Mutational analysis of a minibinder against mimivirus protein R325

Target, the uncharacterized protein R325 of Acanthamoeba polyphaga mimivirus: SYVKSDITNKSYLVQNLPNKEEAAHILGIIDKRISILDDYLRENINKFTEYKPYIEQFNNRIKKLTLYENAPDGKYTSFTVDKGKEIALCLRSRKTGQIHDINLVMYVTLHELAHVACPETDHTELFKKIFIFLIKISIDLNIYKHIDYEADPAEYCGLVIDEDLLK

Starting design, a minibinder of 72 residues: QITLDDSGWIEFSVELPDGDGPKTIIFDLPLAAVESDITAEDFALPFLTPEQKAAAVEQGREFLRRIRAARQ

The site centred on a target strand running from Thr77 to Val81. The binder's second strand paired with it, forming backbone hydrogen bonds from binder Thr24, Ile26 and Asp28 to target Asp82, Thr80 and Thr77/Ser78, respectively. Target Tyr76 and Phe79 offered an aromatic patch, covered by binder Ile25, Phe27, Leu29, Leu45 and Phe47. From the binder's first strand, Trp9 reached target Val108, His111, His123, Leu159 and Ile161, while binder Glu11 met target His115 and His123. The target's acidic Glu112, Asp122, Asp162 and Glu163 also lined the site.

All structures and binding outcomes described here came from computational prediction, and none was measured. Every mutation was made in the binder, and each mutant was built from, and compared with, the best design so far.

Mutant 1 combined Ser7→Asn, Asp28→Leu and Pro30→Asp and was predicted to leave binding about the same. Binder Leu28 kept the strand pairing and exchanged a side-chain hydrogen bond to target Ser78 for packing against target Ser78 and Leu159. Binder Asp30 gave up most of the proline's contact with target Thr77, Gly158 and Leu159, while binder Asn7 gained a hydrogen bond to target Glu163. Gains and losses may have cancelled, and the starting design was retained.

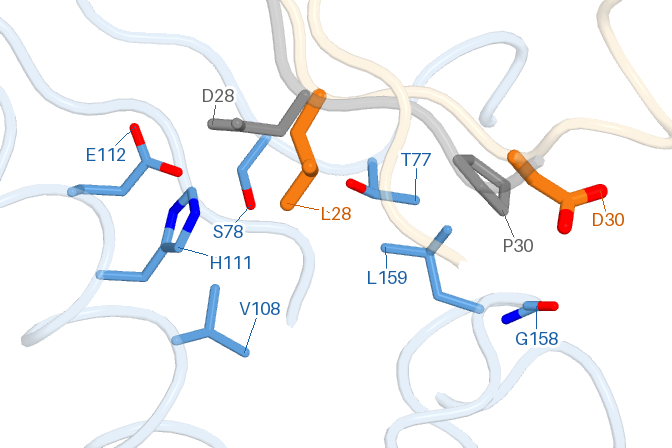
Asp28→Leu and Pro30→Asp near target Thr77, Ser78, Gly158 and Leu159, with old side chains in gray, new ones in orange and target residues in blue. Dashes in these pictures mark polar contacts in a single prediction; the description keeps to bonds found in a majority of the models.

Mutant 2, carrying Asp5→Thr, Thr24→Leu and Phe47→Leu, was predicted to diminish binding greatly. The original residues had contacted target His123, Asp82 and Phe79, respectively, so separate parts of the interface changed at once. The mutant could not be placed reliably on the target, leaving no new contacts to show which mutation was responsible. It was discarded.

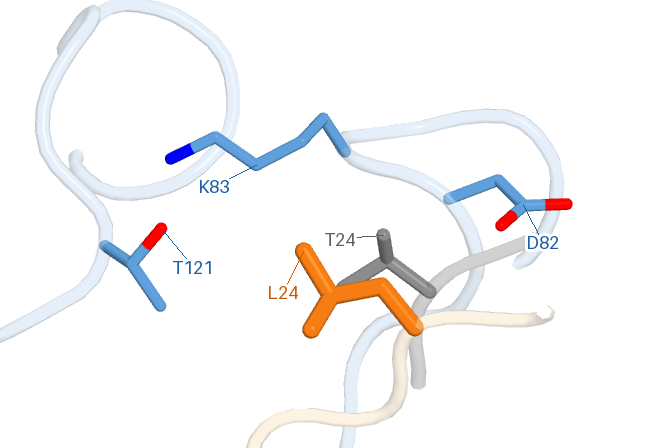
Thr24→Leu beside target Asp82, Lys83 and Thr121.

In mutant 3, Asp37→Tyr was predicted to diminish binding. Binder Asp37, in the first helix, had rested against target Lys75 and hydrogen-bonded to it through the backbone. A small acidic residue may suit the neighbourhood of that lysine better than a bulky ring, but the modelled complex was too uncertain to confirm this. Aspartate was kept.

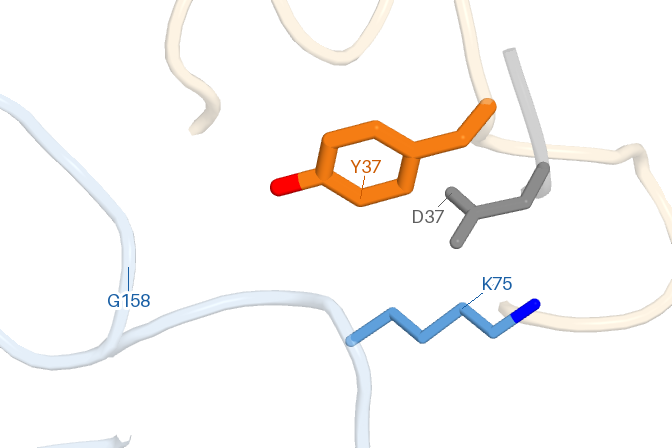
Asp37→Tyr with target Lys75 and Gly158.

Ser7→Gly, the only mutation in mutant 4, was predicted to diminish binding. Both serine and glycine merely brushed the target near its Asp162 and Glu163. Elsewhere, binder Asp6 gained a salt bridge to target Lys128 but approached the like charge of target Glu163, and binder Phe27 and Pro30 lost contact with target Phe79 and Leu159, respectively. A more flexible loop may have shifted the binder's seating, and the mutant was set aside.

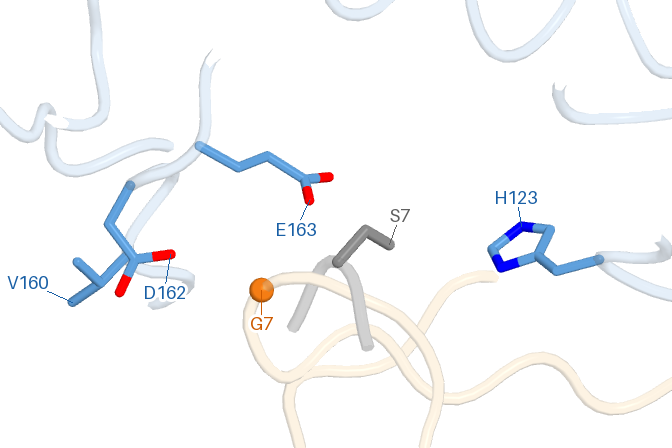
Ser7→Gly near target His123, Val160, Asp162 and Glu163.

For mutant 5, with Asp5→Asn, Ile26→His and Phe27→Tyr, predicted binding was essentially unchanged. Binder Asn5 still touched target His123 but lacked the earlier hydrogen bond. Binder His26 preserved the backbone pairing with target Thr80 and added contact with target His115, whereas binder Tyr27 held on to target Tyr76 and lost Phe79. The individual effects could not be separated, and the starting design remained the best so far.

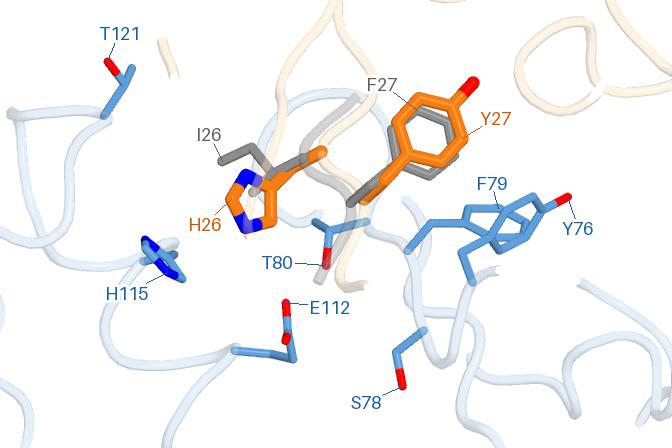
Ile26→His and Phe27→Tyr among target Tyr76, Phe79, Thr80 and His115.

Mutant 6 combined Ser7→Gly, Glu11→Ala and Phe27→Leu and was predicted to boost binding. Binder Glu11 had hydrogen-bonded to target His115 and His123 but lay close to the negative charge of target Asp122. Alanine removed that repulsion while still touching His123. Binder Gly7 formed a backbone hydrogen bond to target Glu163, and binder Leu27 stayed against target Tyr76 and Phe79. Binder Asp6 also gained a salt bridge to target Lys128, and binder Ile26 reached target Thr121. Charge relief was a plausible explanation, although this mutant did not isolate it. All three mutations were carried forward.

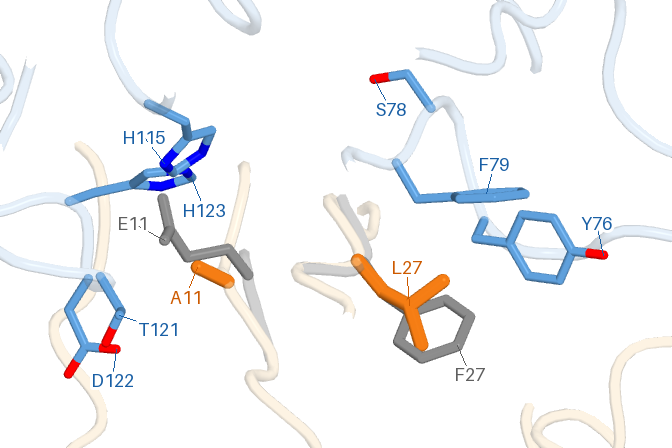
Glu11→Ala and Phe27→Leu with target Tyr76, Phe79, His115, Asp122 and His123.

Mutant 7 introduced Ile26→His alone, which was predicted to diminish binding. The isoleucine had lain against target His115 and Thr121. Histidine kept the strand pairing and added a hydrogen bond to His115, but no longer reached Thr121, and binder Asp28 lost contact with target His111. In this background the new polar bond apparently did not repay the lost packing, so isoleucine stayed.

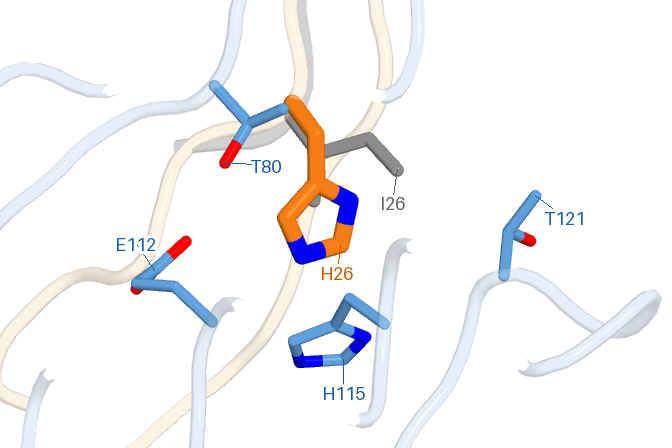
Ile26→His beside target Thr80, Glu112, His115 and Thr121.

The reversion Leu27→Phe, in mutant 8, was predicted to boost binding. Both side chains contacted target Tyr76 and Phe79, but the larger, flat ring probably fitted these aromatic residues more fully. Binder Pro30 also gained contact with target Gly158. This became the best design so far, differing from the start only by Ser7→Gly and Glu11→Ala. Since the glycine alone had been unfavorable, the earlier gain likely depended on Ala11, by itself or together with Gly7.

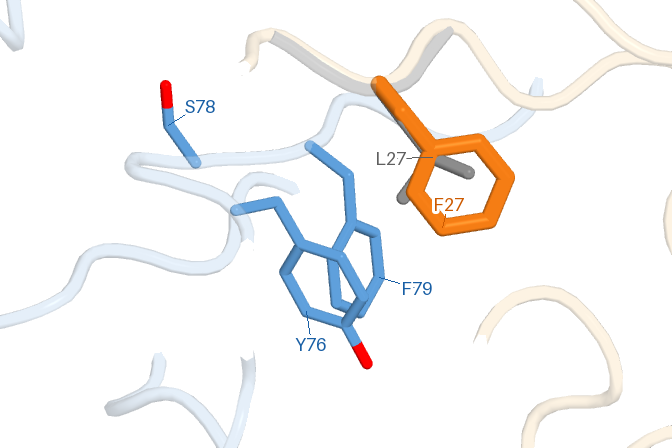
Leu27→Phe with target Tyr76, Ser78 and Phe79.

In mutant 9, Phe27→Val was predicted to diminish binding. Valine maintained contact with target Tyr76 but not with target Phe79. Although valine generally suits a strand, it seemed too short to span this patch, and new backbone hydrogen bonds from binder Gln1 and Gly7 did not compensate. Phenylalanine was retained.

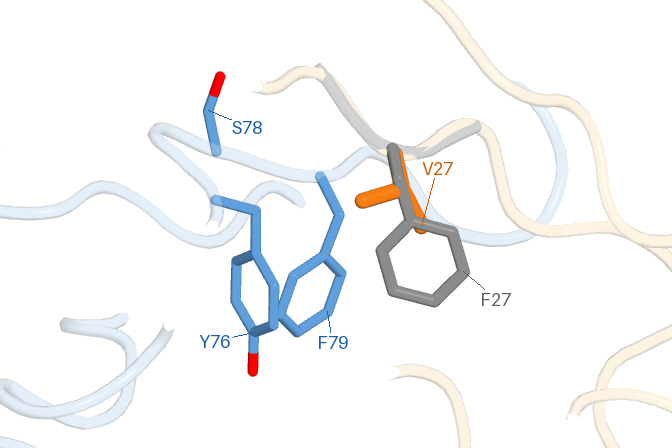
Phe27→Val with target Tyr76, Ser78 and Phe79.

Together, Ile2→Val, Thr3→Val and Phe47→Asn in mutant 10 were predicted to diminish binding. Binder positions 2 and 3 had little or no contact with the target before or after. Binder Phe47, in a loop, had leaned on target Phe79, whereas asparagine made no lasting contact. Loss of this hydrophobic cover was the likeliest cause, though it was not tested alone. None of the mutations was kept.

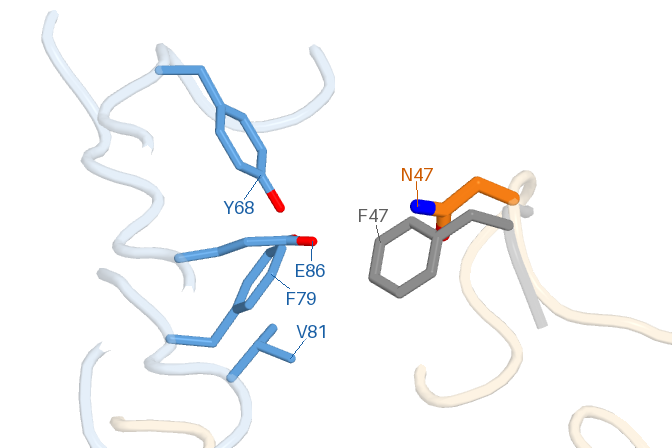
Phe47→Asn near target Tyr68, Phe79, Val81 and Glu86.

Mutant 11 carried Asp6→Asn and showed no clear change in predicted binding. This binder loop residue lost its salt bridge to target Lys128. In exchange, the neutral amide hydrogen-bonded to target Tyr107 and the backbone of target Asp162 and Glu163, and settled against target Ile161. The two arrangements appeared to be of similar worth, and aspartate remained.

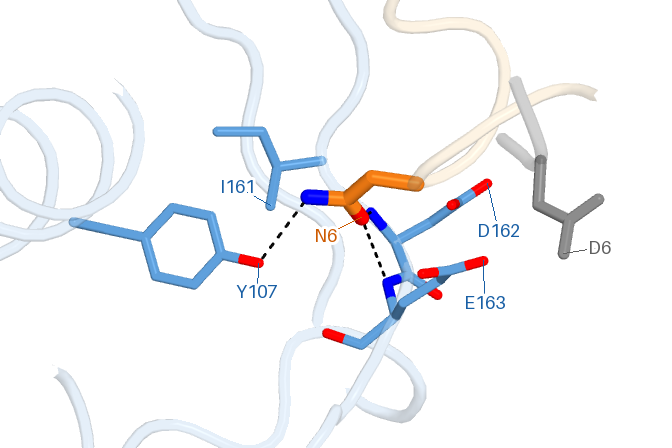
Asp6→Asn near target Tyr107, Ile161, Asp162 and Glu163, with the old binder superimposed on the new pose.

Ile26→Gln, in mutant 12, was predicted to diminish binding. Glutamine preserved the pairing with target Thr80 and formed hydrogen bonds to target His115 and the backbone of Thr121, but lacked the isoleucine's packing against Thr121. Binder Trp9 also lost interactions with target Thr77, Tyr107 and His123. As in mutant 7, added hydrogen bonding seemed a poor substitute for a nonpolar fit, and the mutation was dropped.

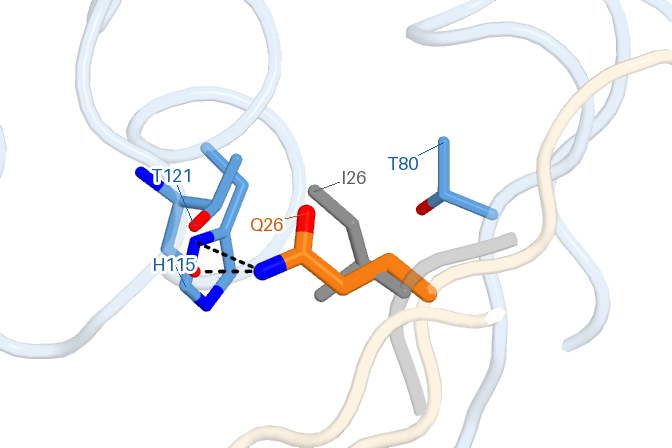
Ile26→Gln beside target Thr80, His115 and Thr121.

Mutant 13, with Pro22→Val in the second strand, was predicted to boost binding slightly. The proline had contacted target Val81, whereas valine only grazed target Asp82. However, binder Lys23 gained a salt bridge to Asp82 in place of a backbone hydrogen bond, binder Ile25 reached Val81, and the backbone of binder Asp42 bonded to target Tyr76. Removing proline's backbone constraint may have let the strand settle differently. This became the best design so far.

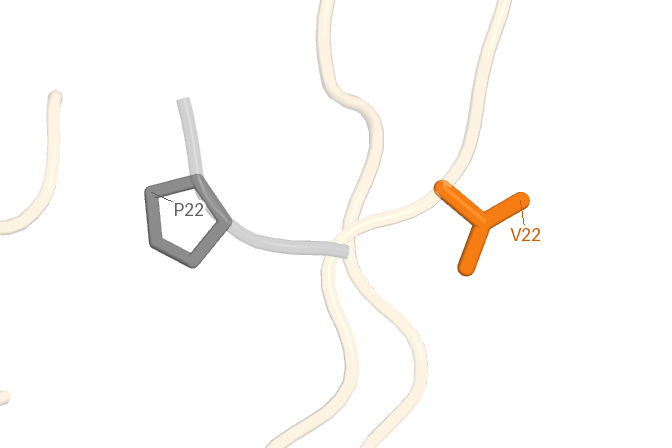
Pro22→Val with the old binder superimposed on the new pose and no target residue near enough to draw.

Mutant 14 combined Thr3→Val, Ala33→Ser and Pro50→Asp and was predicted to diminish binding. Binder Val3 still touched target Asp122 but could not make the threonine's hydrogen bond. In the binder's helices, position 33 remained at the fringe near target Lys75, and position 50 had no stable contact in either form. Binder Pro30 lost contact with target Gly158, and binder Asp42 its bond to target Tyr76. These small changes identified no clear cause, and the mutant was not kept.

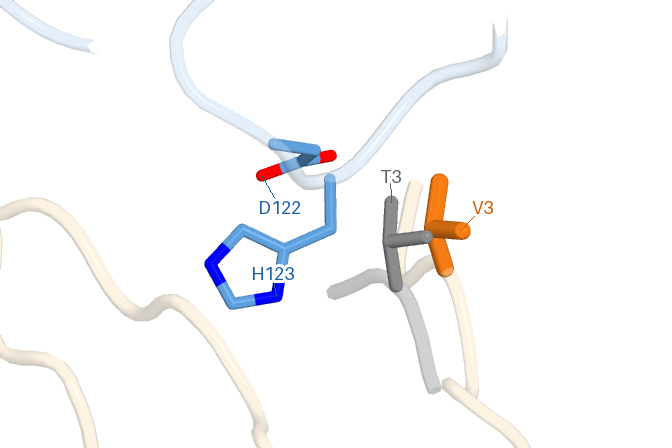
Thr3→Val beside target Asp122 and His123.

On its own, in mutant 15, Thr3→Val was predicted to leave binding much as it was. The hydrogen bond to target Asp122 again disappeared, while valine lay against both Asp122 and His123 of the target. That bond therefore seemed dispensable, suggesting that the decline in mutant 14 involved Ala33→Ser, Pro50→Asp or the combination. Threonine was retained.

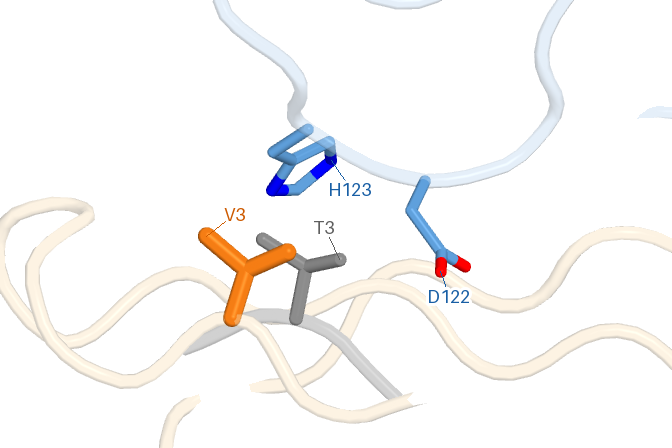
Thr3→Val with target Asp122 and His123.

Mutant 16 placed Asp6→Asn in the background containing Val22, and predicted binding stayed about level. The salt bridge to target Lys128 again gave way to hydrogen bonds with target Tyr107 and Glu163 and contact with target Ile161. The agreement with mutant 11 suggested that this loop position could use either set of partners. The mutation was not adopted.

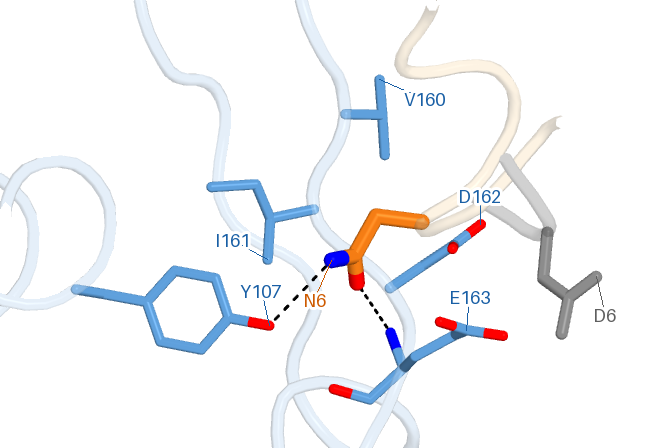
Asp6→Asn near target Tyr107, Ile161 and Glu163, with the old binder overlaid on the new pose.

In mutant 17, Glu15→Arg made no appreciable difference to predicted binding. Neither side chain at this first-strand position engaged the target steadily, which probably explained why reversing the charge mattered so little, despite some rearrangement around target His123. Glutamate was kept.

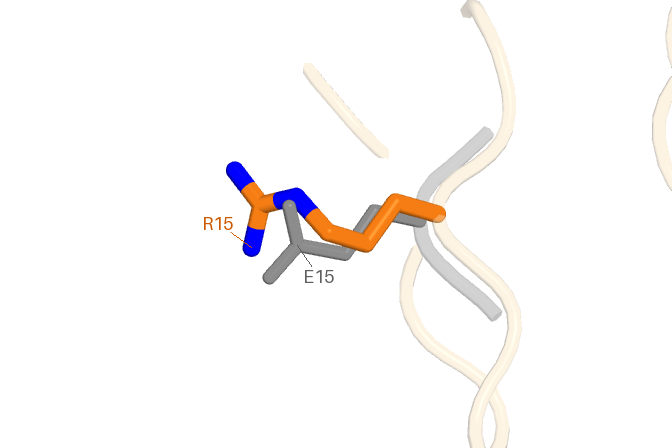
Glu15→Arg, with no target residue close enough to be shown.

Mutant 18 introduced Ile26→Ser, which was predicted to diminish binding sharply. The backbone pairing with target Thr80 survived, but the small polar side chain reached neither His115 nor Thr121 of the target. Binder Trp9 also lost its hydrogen bond to target Thr77 and its contacts with target Tyr107 and Val108. The isoleucine's bulk may thus have helped to seat the tryptophan as well, and it was retained.

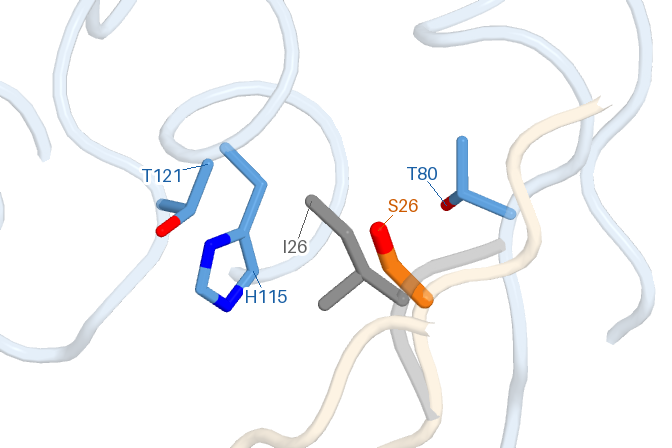
Ile26→Ser beside target Thr80, His115 and Thr121.

The best design overall was mutant 13, which carried Ser7→Gly, Glu11→Ala and Pro22→Val. Together these were predicted to boost binding greatly over the starting design, although confidence in the modelled interface was only moderate.

Final design: QITLDDGGWIAFSVELPDGDGVKTIIFDLPLAAVESDITAEDFALPFLTPEQKAAAVEQGREFLRRIRAARQ

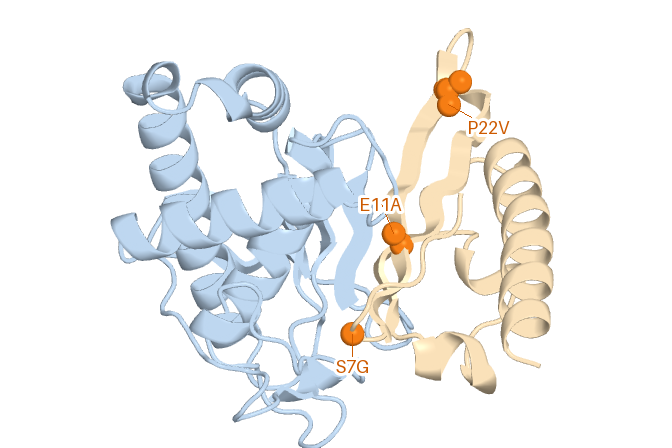
The whole final complex, with the target in pale blue, the binder in pale orange and side chains that differ from the start as orange spheres.

Overall, the predictions favored a binder whose positions 24, 26 and 28 paired through the backbone with the target between Thr77 and Asp82, supported by well-fitted hydrophobic side chains. Binder position 26 did best with isoleucine against target His115 and Thr121. As single mutations, histidine and glutamine were worse despite extra hydrogen bonds, and serine was far worse. Binder position 27 favored phenylalanine over leucine or valine against target Tyr76 and Phe79, with binder Phe47 probably helping to cover that patch. Binder Trp9 made broad contact around target Tyr107, Val108 and His111, though it was never varied.

More tentatively, the predictions favored a small, uncharged residue at binder position 11 near target Asp122, valine over proline at 22, and aspartate over tyrosine at 37 beside target Lys75. Binder positions 3, 6 and 15 tolerated the single mutations tried. The changes to avoid were shrinking position 26 or making it polar, removing aromatic cover from target Phe79 and, probably, placing an acidic side chain at position 11.